# Nanobody design against VP5

Target, VP5: MINGLYSIRDTKIGYQPPIALQSDGVACRAFREAMANKNQWPYTEDYEIWRVGQMDTETGMITACMPEYLMGGKDCAVE

Starting nanobody, numbered sequentially along its chain: EVQLVESGGGLVQAGGSLRLSCVASGIDISDDFLAWYRQPPGNERDWVATIYRRRTTYADSVKGRFTVSRDNAKNTLYLQMNSLEPEDTATYYCWDIDHDIWGQGTLVTVSS

The predicted pose of the binder on its target:
Amino acid sequence: MINGLYSIRDTKIGYQPPIALQSDGVACRAFREAMANKNQWPYTEDYEIWRVGQMDTETGMITACMPEYLMGGKDCAVE
Amino acid sequence: EVQLVESGGGLVQAGGSLRLSCVASGIDISDDFLAWYRQPPGNERDWVATIYRRRTTYADSVKGRFTVSRDNAKNTLYLQMNSLEPEDTATYYCWDIDHDIWGQGTLVTVSS
């Protein structure tokens, strides 16, 4: 099974360690939920979610890709 | 079944304009995060723009020239492209982020 590898990028600091998730849509949903938690993620405007690779969950093989921007904290603003 | 279908691509001279459409069927996109991406020939796919409700965001390379919008009554996402440059040549894709569905793409070729 192939999962994507997703990293939250802080535009001031850099990329956090990636996590494996089933798809880009799952990653964006998780990111939107994370951005609602201002106690853990207080600088919402500085965070972005990027796909940086993929992982075969049966073999453990990781393959890098050119980082692809998916979504930013600015997209998640509460009205 | 469920799909997104892009249209409106074609050949245009530099400085020209095109409007791309992305029509959804089998799903309602009216309250979804939607995005446009493009893939230049022989290159990686690049993010272009994202829309959610009234909020829009754009890649720096297209700000001021491209406008994303939606018509919820027609279940359709649009990309208005103005002041086109040869660098805008690419296959353009729409993505419904919430349903995780991509369109097939529509080719835009900008000649100098």

Every structure and outcome described here was predicted by computer, and nothing was measured in a lab.

## The CDR contacts from Ser23 to Asp75 of the target

Round 1 made the substitution p.Asp100Glu in the binder's CDR3, which was predicted to diminish binding sharply. Asp100 had hydrogen-bonded to the target's Ser23 and to the backbone of Gly25, a helix residue it also rested against. Glutamate keeps the charge but is one methylene longer. The variant could not be placed reliably, so it is only an inference that the extra length fitted poorly in the loop as it then stood. The starting design remained the template, the best design so far and the basis for the next round.

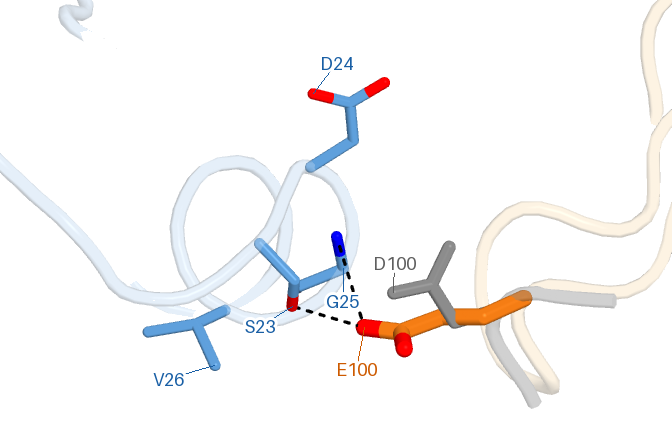
The binder's p.Asp100Glu, with the old side chain in gray, the new one in orange, and target residues Ser23, Asp24, Gly25 and Val26 in blue. Here and below, any dashes link polar atoms that lie close in one sampled model; the discussion ignores those that don't recur across predictions.

In round 2, p.Phe33Asn in CDR1 was predicted to diminish binding greatly. Phe33 had lain against the target's Arg32, Met71 and Asp75, whereas the asparagine variant had no dependable position on the target. A small polar amide was probably a poor partner for the hydrophobic methionine. The template kept Phe33.

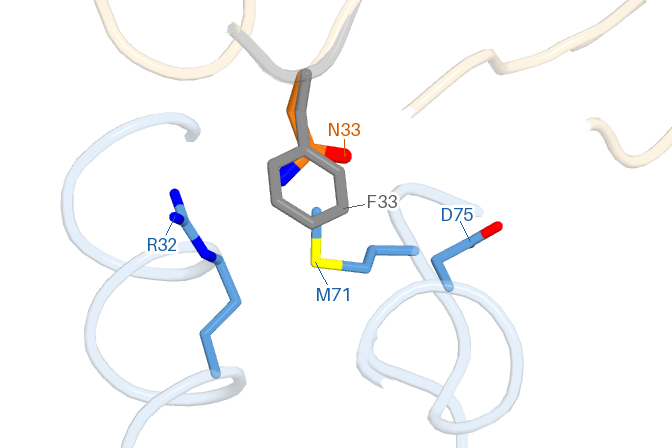
The p.Phe33Asn variant laid onto the template's pose, beside target residues Arg32, Met71 and Asp75.

Round 3 tried p.Thr57Val in CDR2, and predicted binding diminished steeply. Thr57 had hydrogen-bonded to the target's Asp75. Valine is about the same size but has a methyl in place of the hydroxyl, which points to the lost hydrogen bond as the cause, although the variant's contacts were uncertain. Threonine stayed.

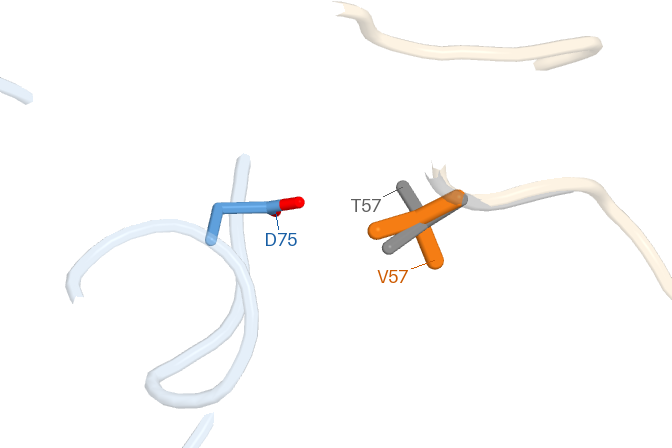
The p.Thr57Val variant overlaid on the template's pose, with the target's Asp75.

The CDR3 substitution p.Trp95His, in round 4, was predicted to diminish binding and was dropped. Tryptophan's broad ring system had covered the target's Asp24 and Leu70. The smaller, more polar histidine may have buried that surface less well, but its modelled complex was too doubtful to confirm this.

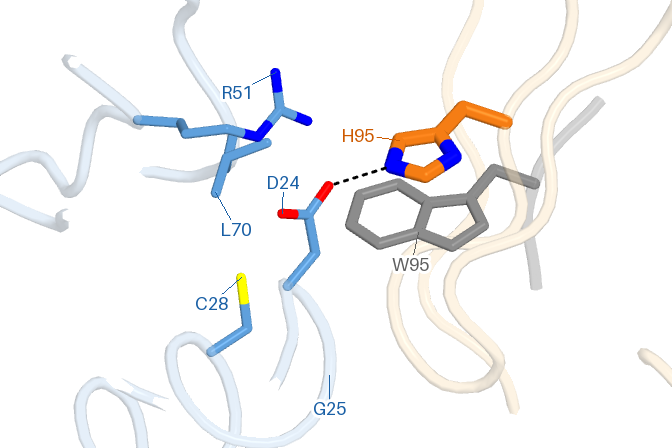
The binder's p.Trp95His among target residues Asp24, Gly25, Cys28, Arg51 and Leu70.

## The target's Gly25 helix and neighbouring Met71

Round 5 introduced p.Ile97Ala in CDR3, which was predicted to boost binding. Ile97 had pressed against the target's Cys28 and Met71, while alanine only grazed those residues and Gly25. The binder's Phe33 also lost its contact with the target's Arg32. Reduced contact does not itself explain a gain, though the branched isoleucine may have crowded the loop against the helix. The Ala97 design became the template.

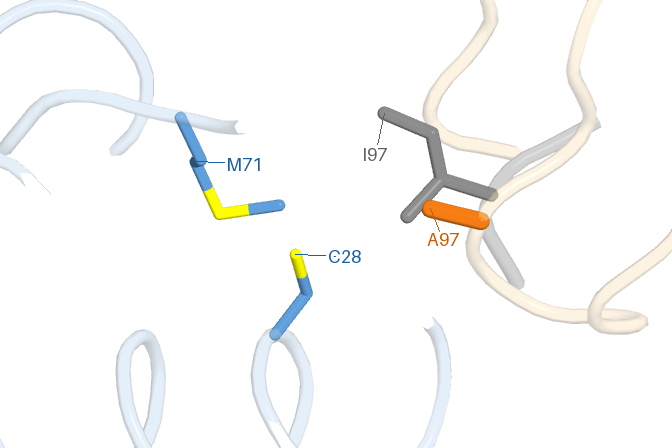
The binder's p.Ile97Ala facing target residues Cys28 and Met71.

With p.Phe33Trp in CDR1, round 6 was predicted to diminish binding severely. In this template Phe33 touched the target's Met71 and Asp75, and no trustworthy arrangement emerged once it was replaced. Tryptophan is still aromatic and largely hydrophobic, so its greater bulk was the likelier problem. The substitution was discarded.

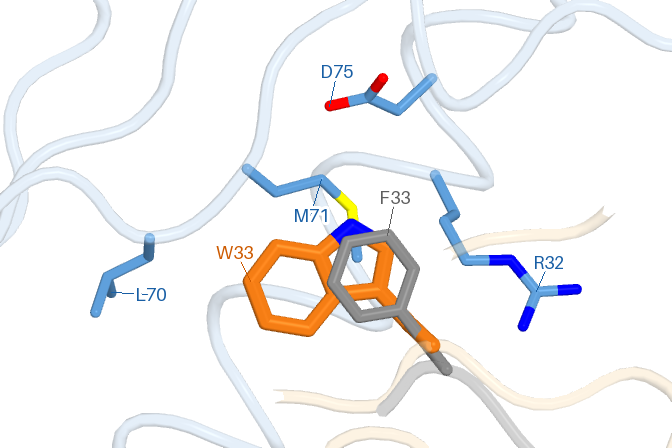
The binder's p.Phe33Trp near target residues Arg32, Leu70, Met71 and Asp75.

Round 7 repeated p.Asp100Glu, now in a CDR3 carrying Ala97, and this time it was predicted to boost binding. Glu100 kept the hydrogen bond to the target's Ser23 and still lay against Gly25, but no longer bonded to that residue's backbone. Elsewhere, the binder's Arg55 gained a contact with the target's Ala77.

Only position 97 distinguished this variant from that of round 1, so the effect of glutamate depended on that nearby residue. Perhaps alanine left the loop enough room to accommodate the longer side chain. Glu100 joined Ala97 in the template.

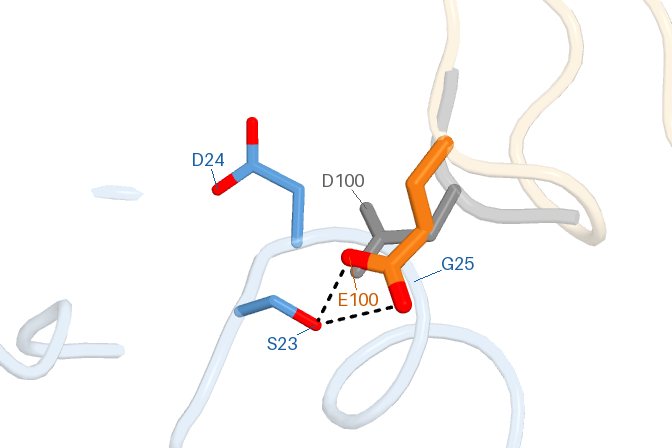
The binder's p.Asp100Glu beside target residues Ser23, Asp24 and Gly25.

## The surface around the target's Met71, Lys74 and Asp75

In round 8, p.Thr57Ser in CDR2 left predicted binding essentially unchanged. Like threonine, serine leaned on the target's Lys74 and hydrogen-bonded to Asp75. Taken with the valine result, this suggested that the hydroxyl mattered and the methyl was dispensable. With no gain, the template retained Thr57.

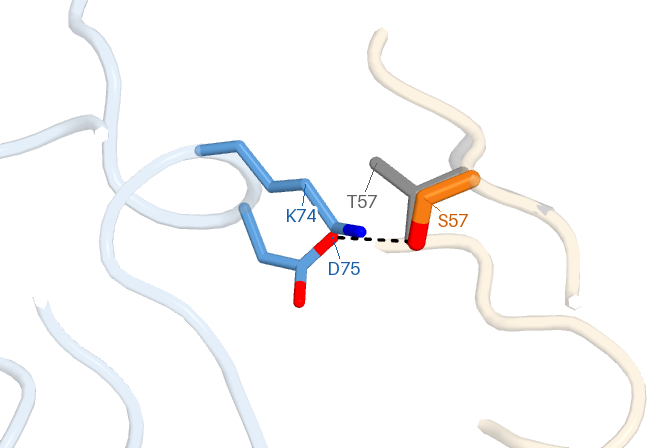
The binder's p.Thr57Ser with target residues Lys74 and Asp75.

Round 9 brought p.Ala97Gly to CDR3 and was predicted to diminish binding by a wide margin. Ala97 had only brushed the target's Gly25, too slight a contact to account for the loss, and the glycine variant could not be positioned with confidence. Glycine allows more backbone movement, so it may have loosened the loop that presented the binder's Trp95, Asp98 and Glu100. Alanine was kept.

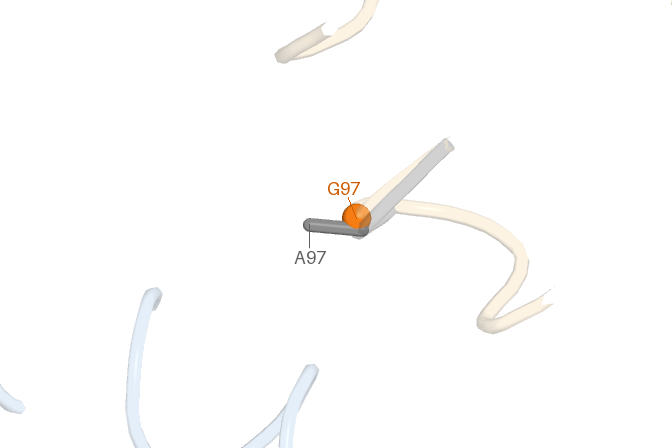
The p.Ala97Gly variant laid onto the template's pose, with no target residue close enough to draw.

Next, in round 10, p.Phe33Leu in CDR1 was predicted to boost binding. Phenylalanine had touched the target's Met71 and Asp75, whereas leucine touched only Met71. A hydrogen bond from the binder's Tyr52 to the target's Arg32 also disappeared, so the contacts alone did not explain the gain. A reading that also fits asparagine and tryptophan is that Met71 suited a hydrophobic partner of moderate size. Leu33 was carried forward with Ala97 and Glu100.

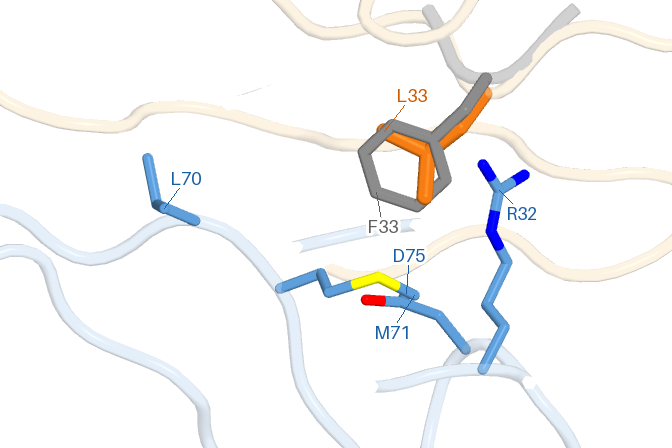
The binder's p.Phe33Leu among target residues Arg32, Leu70, Met71 and Asp75.

## The charged patches around the target's Arg32 and Asp75

Round 11 tested p.Tyr52Glu in CDR2, which was predicted to diminish binding strongly. Tyr52 had still rested against the target's Arg32. Glutamate might seem a natural partner for arginine, but no credible complex emerged to support a salt bridge. The flat ring probably offered a packing surface that a flexible acid could not replace, and it stayed in the template.

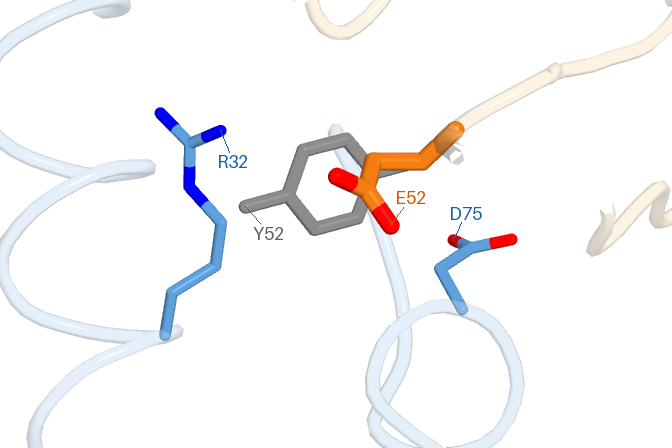
The p.Tyr52Glu variant superimposed on the template's pose, near target residues Arg32 and Asp75.

For p.Thr57Asp in CDR2, round 12 predicted greatly diminished binding. Thr57 had contacted the target's Lys74 and hydrogen-bonded to Asp75, while the variant's placement was unresolved. Aspartate normally has no side-chain hydrogen to donate, and its charge probably repelled Asp75 enough to outweigh any attraction to Lys74. The template was unchanged.

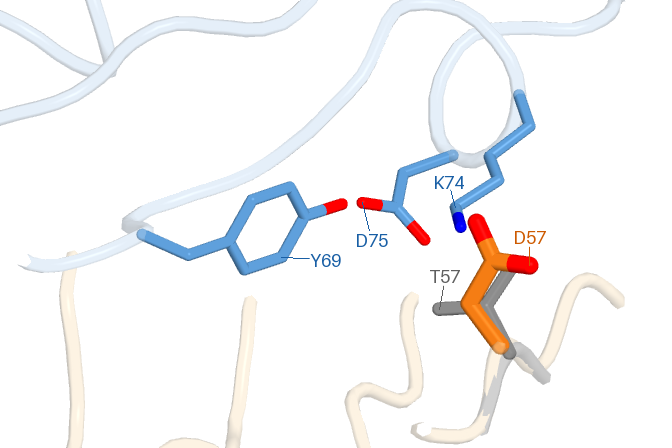
The p.Thr57Asp variant laid onto the template's pose, with target residues Tyr69, Lys74 and Asp75.

Round 13, p.Arg55Val in CDR2, was predicted to diminish binding heavily and was not kept. Arg55 had reached Ala77 in a target loop, but the valine variant gave no reliable contacts for comparison. Short, branched valine probably lacked that reach. It also removed a positive charge near the target's acidic Asp75 and Glu79, although Arg55 had shown no salt bridge to either.

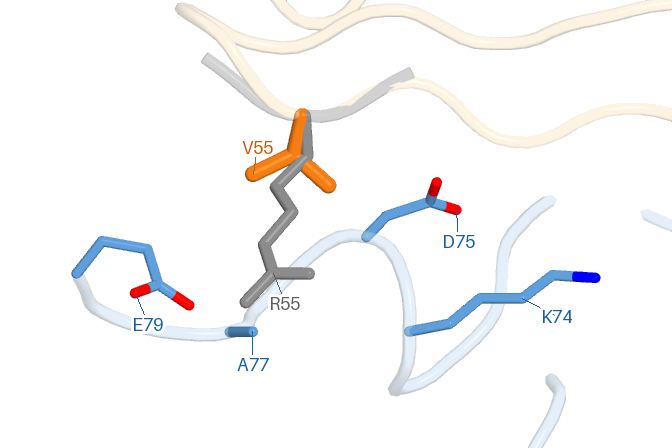
The p.Arg55Val variant overlaid on the template's pose, beside target residues Lys74, Asp75, Ala77 and Glu79.

In round 14, p.Asp98Pro in CDR3 was predicted to diminish binding drastically. Asp98 had formed salt bridges with Arg29 and Arg32 on the target helix, and the proline variant found no convincing fit. Proline both removes the charge and restricts the backbone, so either effect could have been responsible. Asp98 remained.

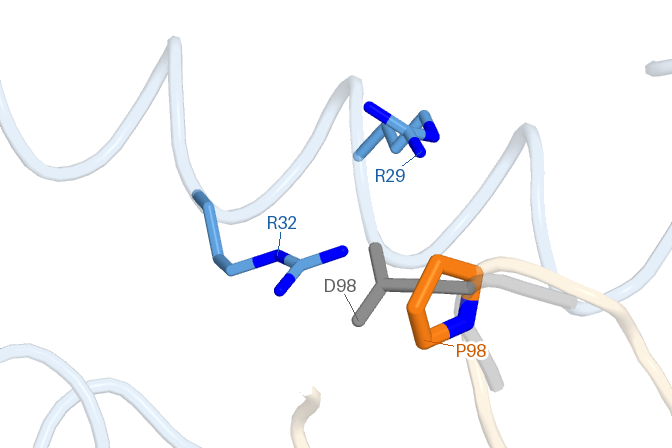
The p.Asp98Pro variant superimposed on the template's pose, facing target residues Arg29 and Arg32.

Round 15 placed p.Thr50Arg in CDR2, and binding was predicted to diminish sharply. Thr50 had sat against the target's Asp75. Arginine could in principle pair with that acid, but the resulting complex was too uncertain to interpret. Its long side chain may have found no room beside the target strand running from Tyr69 to Met71. The template kept threonine.

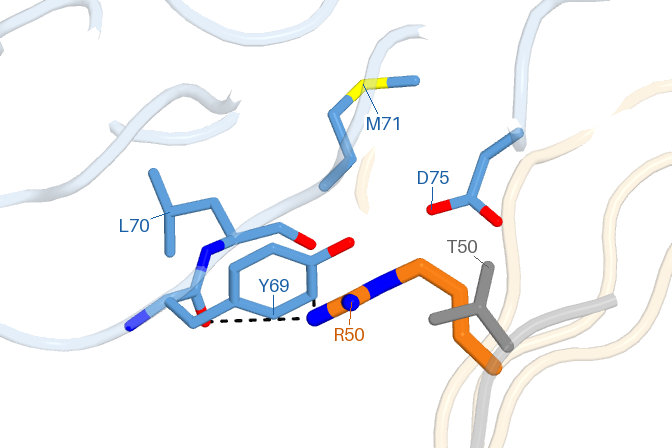
The binder's p.Thr50Arg near target residues Tyr69, Leu70, Met71 and Asp75.

Round 16 returned to p.Thr57Ser in CDR2, now alongside Leu33, and was predicted to leave binding about where it was. Serine again preserved threonine's contact with the target's Lys74 and its hydrogen bond to Asp75, supporting the hydroxyl as the useful feature. Thr57 stayed in the template.

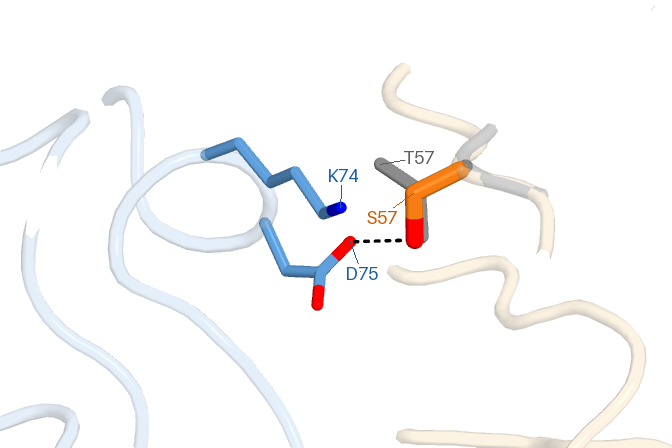
The binder's p.Thr57Ser next to target residues Lys74 and Asp75.

## The whole interface

The best design was the template established in round 10, carrying p.Phe33Leu, p.Ile97Ala and p.Asp100Glu. Together these substitutions were predicted to boost binding greatly over the starting nanobody, although confidence in the modelled interface was only moderate.

Final design: EVQLVESGGGLVQAGGSLRLSCVASGIDISDDLLAWYRQPPGNERDWVATIYRRRTTYADSVKGRFTVSRDNAKNTLYLQMNSLEPEDTATYYCWDADHEIWGQGTLVTVSS

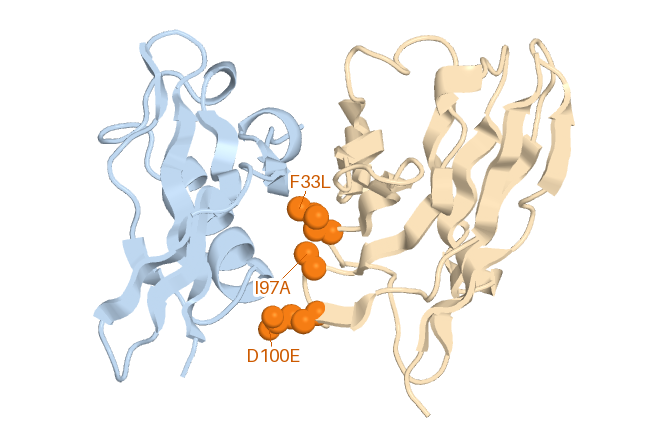
The whole final complex, with the target in pale blue, the binder in pale orange and the substituted side chains Leu33, Ala97 and Glu100 as orange spheres.

Part of the modelled interface came from the binder's framework. Its Tyr37 lay against the target's Glu68 and hydrogen-bonded to the backbone of Tyr69, while its Glu44 and Trp47 touched the target's Met66 and Tyr69, respectively. The binder's Arg45 formed a salt bridge with Glu68 but sat near the like charge of the target's Arg51. None of these positions was varied, so their preferences remained unknown.

Along the target's Gly25 helix, the predictions favored a CDR3 with a large aromatic at 95, contacting Asp24 and Cys28, and an aspartate at 98, pairing with Arg29 and Arg32. They preferred alanine at 97 to both isoleucine and glycine. At 100 they favored glutamate bonded to the target's Ser23, but only once Ala97 was present, so a substitution rejected on one template may deserve another try after a neighbour changes.

In CDR1 and CDR2, they favored a medium hydrophobic side chain at 33 against the target's Met71, a tyrosine ring at 52 against Arg32, and a long arginine at 55 reaching Ala77. Facing the target's Asp75, they favored compact threonine at 50 and a hydroxyl at 57, from either threonine or serine.

The predictions argued against a small polar or very bulky residue at 33, histidine at 95, valine at 55 or 57, glycine at 97 and proline at 98. They also disfavored adding a charge merely because an opposite one lay nearby: arginine at 50, glutamate at 52 and aspartate at 57 were each predicted to diminish binding greatly.